Nanobody replacements against an HTH LytTR-type domain-containing protein

The target was the HTH LytTR-type domain-containing protein from Bacillales.

Target sequence: MIKIVDKKLIIKKKRNIHFIPLGEVLYFEKFNHKTYVHVENKNEISLNMSLKELEIILPSNFKRTHRSFLINKELLEGLIFLNEKSYEAIFPNNKTALVVKDCLSMVMPEGVINHD

Starting nanobody, numbered sequentially along the chain: EVQLVESGGGLVQPGGSLRLSCAASGRTGIFALMAWYRQAPGKGRELVAGINYLGVTKYADSVKGRFTISRDNAKNTLYLQMNSLRPEDTAVYYCVAESGPGGLLFYRPPEEFDYWGQGTLVTVSS

In silico complex, binder last:
Amino acid sequence: MIKIVDKKLIIKKKRNIHFIPLGEVLYFEKFNHKTYVHVENKNEISLNMSLKELEIILPSNFKRTHRSFLINKELLEGLIFLNEKSYEAIFPNNKTALVVKDCLSMVMPEGVINHD
Amino acid sequence: EVQLVESGGGLVQPGGSLRLSCAASGRTGIFALMAWYRQAPGKGRELVAGINYLGVTKYADSVKGRFTISRDNAKNTLYLQMNSLRPEDTAVYYCVAESGPGGLLFYRPPEEFDYWGQGTLVTVSS
């Protein structure tokens, strides 16, 4: 069972219950038919919910930037050019995700003009 | 149990080409990250190139434009096409793999990878 309660992601797995502050969630990753939540300073946790389903329940600061990634744009530390199709999204502790070129506007701050 | 077996090394003249292969066995799913490391005599191990499960690649600056990493997920096999070889490319080349998605980049210390192959020697000499 997976829920959002009081700004926490709650994951029930067998006999364990994880309480994860949303402000510590870096991104969700689809890998090898499972979804993993990446949390600052913790090991990732697998969960039984698709990225599509997570998009429905998560706050709007979580953006679907790739078929395999749903990222917290508020914790994004940088975007590094990778190739013609994508950027590497840099998060704390050397964690990375992907942002496809067509999704760049979803993670850029509004009103950012290239003056620098 | 997981095993990584490299092949394709050998003696080649400067300017020549080699293609390395790494066959992985003992795992039912794909690896999150596979990479080639190399170690020249008397030197530490260094990243040559890496490729993750999404096809994202990274290369050491010294090999960009000359080497191409690729993988075949159906065969669980990693490849390194090495062109325009130079004497300084002489090293033992190791295949490495990381099983889970961990969120880790290609920048971690070599000792932190889950699996290492035995290595294949590449010698570039006249």
């Amino acid at each position: 069972m997976i829920k959002i309660v009081d700004k926490k992601l709650i994951i029930k797995k067998k006999r364990n219950i994880h309480f994860i502050p949303l402000g510590e969630v870096l991104y969700f990753e689809k890998f090898n038919h499972k979804t993993y939540v990446h949390v600052e300073n913790k090991n990732e946790i697998s969960l039984n919910m698709s990225l599509k389903e997570l998009e429905i329940i998560l706050p709007s600061n979580f953006k679907r930037t790739h078929r395999s990634f749903l990222i917290n744009k508020e914790l994004l530390e940088g975007l590094i050019f990778l190739n013609e199709k994508s950027y590497e999204a840099i998060f704390p502790n050397n964690k990375t995700a992907l942002v496809v070129k067509d999704c760049l506007s979803m993670v850029m701050p509004e009103g950012v003009i290239n003056h620098d | 149990e997981v095993q990584l077996v490299e092949s394709g090394g050998g003696l080649v003249q400067p300017g020549g080409s080699l293609r390395l292969s790494c066959a992985a066995s003992g795992r039912t799913g794909i690896f999150a990250l596979m990479a080639w490391y190399r170690q020249a005599p008397g030197k530490g191990r260094e990243l040559v190139a890496g490729i993750n499960y999404l096809g994202v690649t990274k290369y050491a600056d010294s090999v960009k434009g000359r080497f191409t990493i690729s993988r075949d997920n159906a065969k669980n096999t990693l490849y390194l096409q090495m062109n325009s070889l130079r004497p300084e490319d002489t090293a033992v080349y190791y295949c490495v793999a990381e099983s889970g998605p961990g969120g880790l980049l290609f920048y971690r210390p070599p000792e932190e990878f889950d699996y290492w192959g035995q290595g294949t020697l590449v010698t570039v000499s006249s």

All complexes of target and binder were modeled, and the binding outcomes drawn from them were predictions, not measurements.

Candidate 1. There was reason to expect that V56T and P101I together made binding much weaker. In the starting design, the first baseline, Val56 of CDR2 rested against target Leu98, and Pro101 of CDR3 lay against the aromatic rings of target Phe31 and Tyr36. The candidate could not be placed reliably on the target. A more polar side chain at 56 or the loss of the rigid proline ring could each have been responsible, and neither replacement was kept.

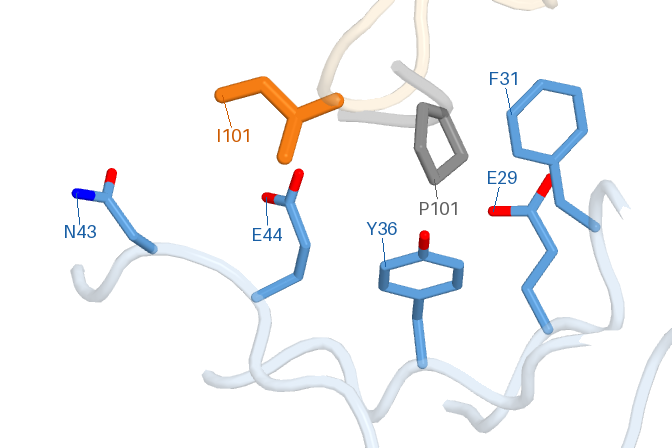
P101I overlaid on the earlier pose, with the old side chain gray, the new one orange, and target residues including Glu29, Phe31 and Tyr36 blue. Throughout, dashed lines are the polar contacts of just the one model drawn; only those that persist from model to model count as bonds in the text.

Candidate 2. Predicted affinity after I30K stood about level with that of the baseline. Ile30 of CDR1 had made a nonpolar contact with target Phe31, whereas Lys30 made a backbone hydrogen bond to target Asn32. One interaction seemed to have been traded for another of similar worth, and the starting design remained the baseline.

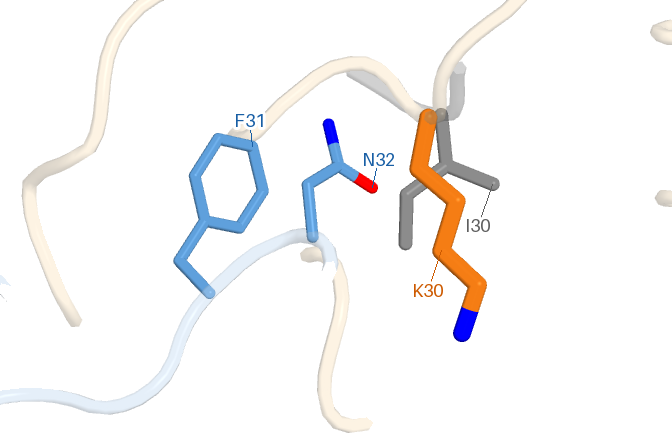
I30K beside target Phe31 and Asn32.

Candidate 3. With P101I and L104H, both in CDR3, the binder was expected to bind less tightly. Pro101 had rested on target Phe31 and Tyr36, while Leu104 only grazed target Asn94. No dependable pose emerged to show new contacts. The proline had more to lose, which made its removal the likelier cause, though the two effects were not separated. Both replacements were dropped.

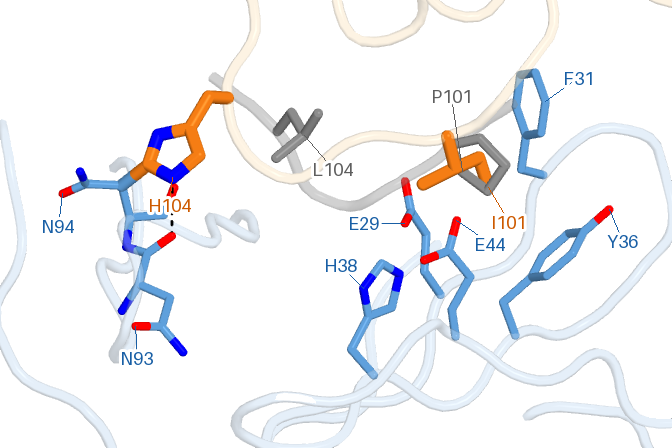
P101I and L104H with target Glu29, Phe31, Tyr36, Asn93 and Asn94.

Candidate 4. There was reason to expect that P101Q made binding much weaker. This replacement alone left the binder without a convincing position on the target. Proline offered a compact nonpolar ring to target Phe31 and Tyr36 and restricted the CDR3 backbone, and a flexible, polar glutamine probably did neither job. Pro101 stayed.

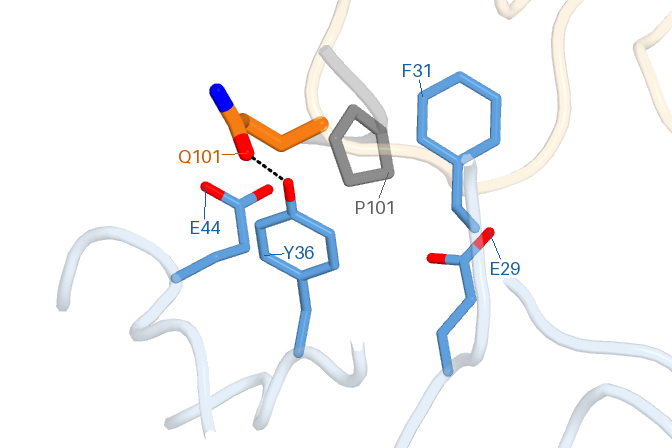
P101Q among target Glu29, Phe31, Tyr36 and Glu44.

Candidate 5. Predicted affinity after I30K and G100R stood above that of the baseline. Lys30 again exchanged contact with target Phe31 for a backbone hydrogen bond to Asn32. In CDR3, Gly100 had brushed target Phe31, while Arg100 just reached target Asn43 and Glu44. Elsewhere, binder Leu54 left target Ser68, and binder Lys58 lost its salt bridge to target Glu88. Since I30K alone had made little difference, the gain probably depended on the arginine, perhaps through its positive charge near Glu44. Both replacements entered the baseline.

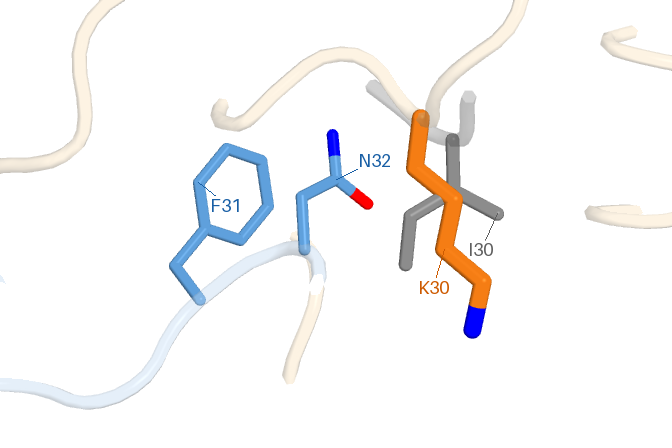
I30K shown with target Phe31 and Asn32.

Candidate 6. With Y53I and P101Y, the binder was expected to bind far less tightly. Tyr53 of CDR2 had hydrogen-bonded to target Glu29 and lain against both Glu29 and Phe31. Binder Pro101 had touched the same pair, along with target Tyr36. The candidate had no trustworthy pose. Isoleucine lacked a hydroxyl for the glutamate, and tyrosine may have been too bulky for the proline's place. The baseline was unchanged.

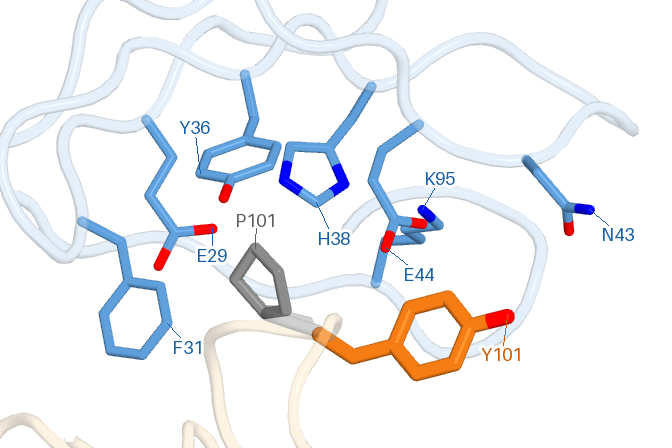
P101Y overlaid on the earlier pose, near target Glu29, Phe31, Tyr36 and His38.

Candidate 7. There was reason to expect that Y53H and F106L made binding weaker. His53 still met target Phe31, but in this model it lost both the hydrogen bond and the close contact that tyrosine had made with target Glu29. Position 106 in CDR3 had no consistent target contact with either side chain. That pointed toward position 53, although an effect of F106L on loop shape remained possible. Neither was retained.

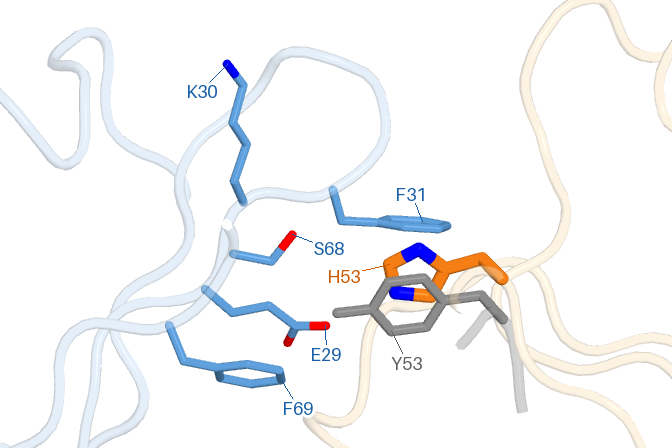
Y53H with target Glu29, Lys30, Phe31, Ser68 and Phe69.

Candidate 8. Predicted affinity after Y53K and L105S stood far below that of the baseline. Tyr53 had engaged target Glu29 and Phe31, and Leu105 of CDR3 had leaned on target Thr96. The new complex was too uncertain to read. Lysine could in principle have paired with Glu29, but it offered no ring to Phe31, while serine removed most of the nonpolar surface at 105. Either might have mattered, and both were discarded.

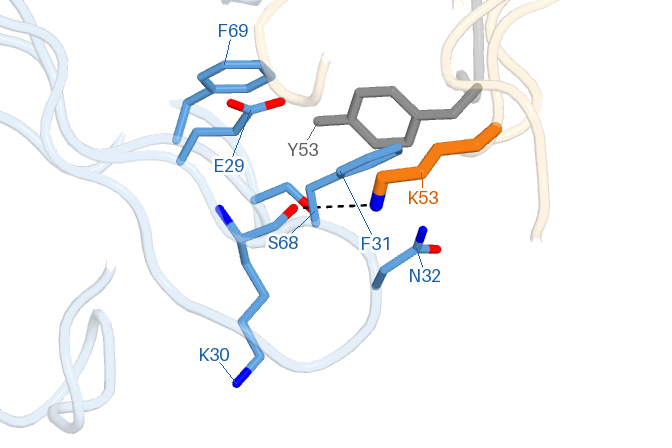
Y53K near target Glu29, Phe31, Asn32 and Phe69.

Candidate 9. With E98D and G102N, both in CDR3, the binder was expected to bind more tightly. Position 98 had no lasting target contact before or after. Gly102 had lightly touched target Glu29 and His38, and Asn102 extended that light contact to target Tyr27 and Lys95. New backbone hydrogen bonds joined binder Gly103 to target Glu29 and binder Leu105 to target Thr96. Binder Lys30 now rested against target Asn32 without its hydrogen bond, and binder Leu54 left target Leu98. The pair may have settled CDR3 into a better-fitting shape, and both were carried forward.

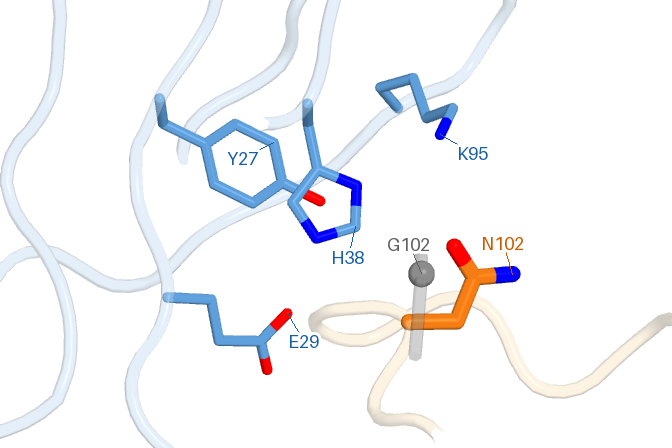
G102N among target Tyr27, Glu29, His38 and Lys95.

Candidate 10. There was reason to expect that L105D made binding stronger. The position's own contacts did not explain this: Leu105 had made a backbone hydrogen bond to target Thr96, whereas Asp105 only skimmed target Asn94 and Thr96. Its neighbor Leu104, however, gained close contact with target Thr96 and Ala97. Aspartate, which favors water, may have let the loop turn that leucine toward the target strand. This candidate became the baseline.

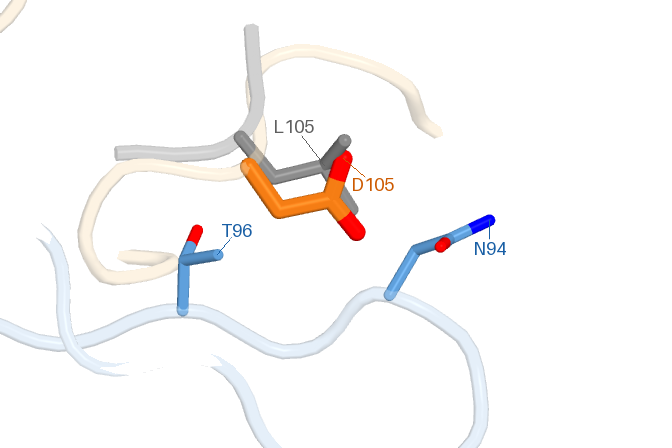
L105D beside target Asn94 and Thr96.

Candidate 11. Predicted affinity after K58A and N102G stood far below that of the baseline. In that baseline, Lys58 of CDR2 once more formed a salt bridge with target Glu88, and Asn102 lay loosely against target Tyr27, Glu29, His38, Lys95 and Thr96. The candidate found no reliable placement. Alanine removed the charge needed for the bridge, and glycine may have loosened CDR3, but their shares of the loss were unresolved. Neither was adopted.

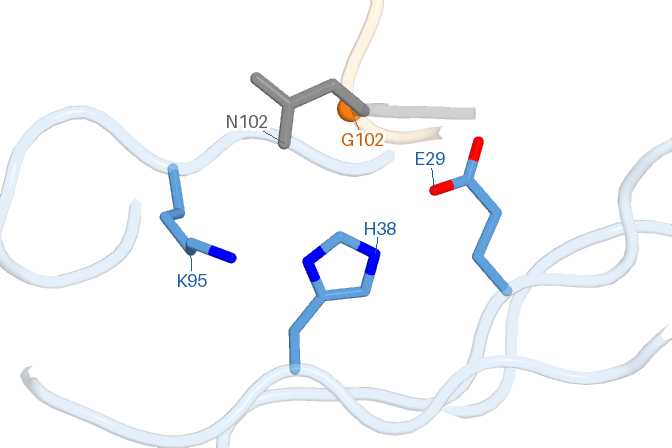
N102G with target Glu29, His38 and Lys95.

Candidate 12. With Y53H and L104Q, the binder was expected to bind far less tightly. This time His53 kept the hydrogen bond to target Glu29 and the contact with Phe31, though it again fitted less closely against Glu29 than tyrosine had. Leu104 had nestled against target Glu88, Thr96 and Ala97, with a backbone-to-backbone hydrogen bond to Thr96, while Gln104 merely grazed target Asn94. The pose shifted. Binder Lys30 gained a backbone hydrogen bond to target Asn32, and binder Leu54 met target Leu98. However, the salt bridges from binder Lys58 and Arg108 to target Glu88 and Glu44 broke, as did binder Gly103's bond to target Glu29. The pair appeared to disturb much of the interface and was set aside.

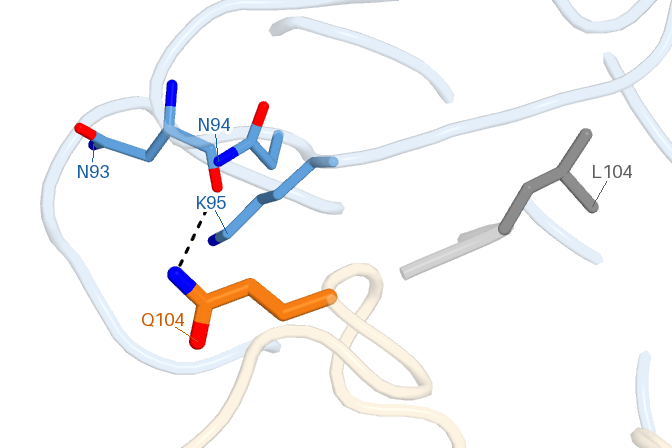
L104Q near target Asn93, Asn94 and Lys95, with the old binder overlaid on the new pose.

Candidate 13. There was reason to expect that K30P made binding neither appreciably stronger nor weaker. Lys30 had lain against target Phe31 and Asn32, and Pro30 kept only Phe31. Together with candidate 2, this suggested that the position depended little on charge or exact shape. The baseline kept Lys30.

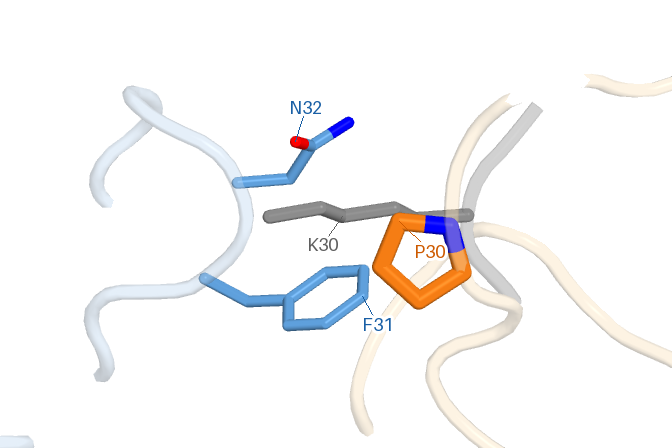
K30P beside target Phe31 and Asn32.

Candidate 14. Predicted affinity after K58P stood far below that of the baseline. The replacement removed the lysine that paired with target Glu88, and no credible pose remained. Proline also lacks a backbone amide hydrogen and tends to distort strands, so the damage may have involved the structure around CDR2 as well as the charge. Candidate 5 had, after all, improved while losing this bridge. Lys58 was retained.

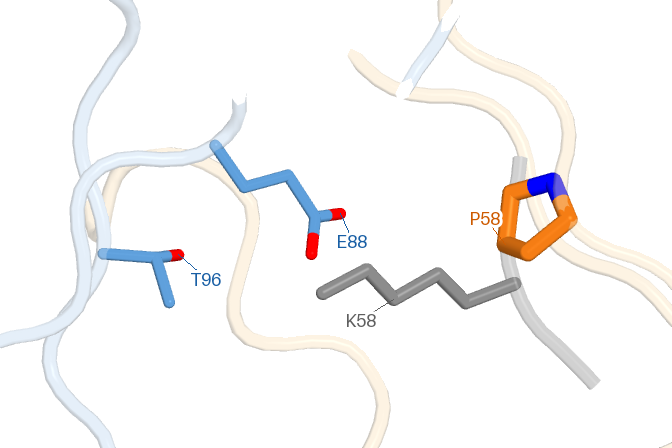
K58P with target Glu88 and Thr96.

Candidate 15. With K30I and N102G, the binder was expected to bind far less tightly. Ile30 only brushed target Phe31, where lysine had rested on Phe31 and Asn32, and Gly102 lost asparagine's light contacts with target Lys95 and Thr96. Binder Arg100 lost its salt bridge to target Glu44, and binder Leu104 its backbone bond to target Thr96. Binder Pro101 traded target Glu29 for Glu44, and binder Leu54 gained target His66. Given the earlier tolerance at position 30, a more flexible CDR3 was the likelier explanation, although N102G was not tested alone. Both were dropped.

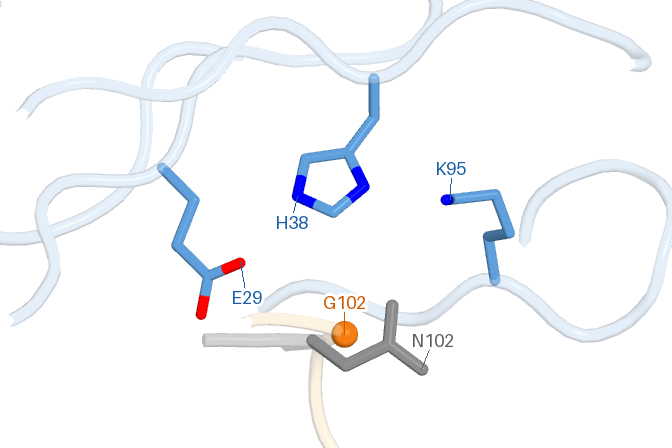
N102G near target Glu29, His38 and Lys95.

Candidate 16. There was reason to expect that P101M and E112D made binding much weaker. Pro101 had fitted against target Glu29, Phe31 and Tyr36, while Glu112, further along CDR3, scarcely reached target Asn43. The candidate could not be positioned with confidence. Methionine, though nonpolar, probably could not reproduce proline's shape and rigidity, but a contribution from E112D was not excluded. The baseline stood.

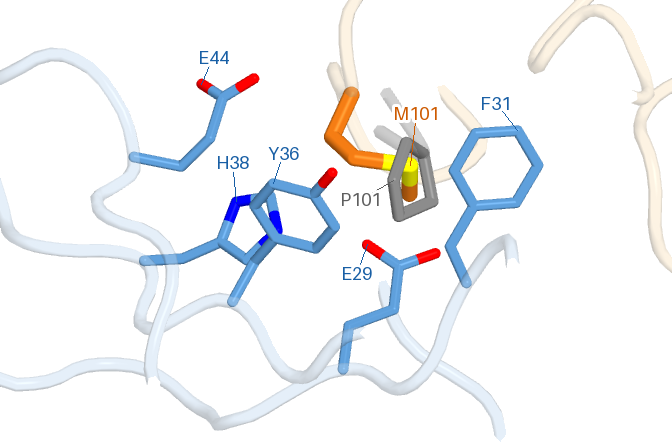
P101M among target Glu29, Phe31, Tyr36, His38 and Glu44.

The best design was candidate 10, which carried I30K, E98D, G100R, G102N and L105D. It was predicted to bind far better than the starting design, with moderate confidence in its modeled interface.

Final sequence: EVQLVESGGGLVQPGGSLRLSCAASGRTGKFALMAWYRQAPGKGRELVAGINYLGVTKYADSVKGRFTISRDNAKNTLYLQMNSLRPEDTAVYYCVADSRPNGLDFYRPPEEFDYWGQGTLVTVSS

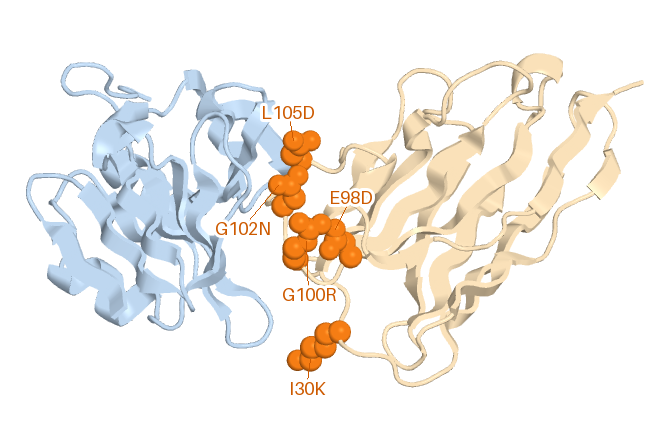
The whole final complex, with the target pale blue, the binder pale orange and the side chains that differ from the start as orange spheres.

The predictions favored a binder that covered target Glu29, Phe31 and Tyr36 with rings. Binder Tyr53 supplied an aromatic surface and a hydrogen bond to Glu29, and Pro101 a compact, rigid fit against all three. Every candidate that replaced either fared worse, although only Pro101 was replaced alone. Binder position 30, also beside target Phe31, appeared tolerant of isoleucine, lysine and proline. Binder Ala32, Leu54 and Val56 added nonpolar contacts with target Phe31, Phe69 and Leu82, respectively, whose individual worth was not established.

The predictions also favored positive side chains facing two target glutamates, with binder Lys58 opposite Glu88 and binder Arg100 and Arg108 opposite Glu44. In CDR3 they preferred a nonpolar Leu104 against target Thr96 and Ala97, with polar Asn102 and Asp105 nearby and backbone hydrogen bonds from Gly103 and Leu104 to target Glu29 and Thr96. They argued against replacing Pro101 or putting proline at 58 and, on the evidence of paired replacements, against losing Tyr53, putting alanine at 58, restoring glycine at 102 or making position 104 polar.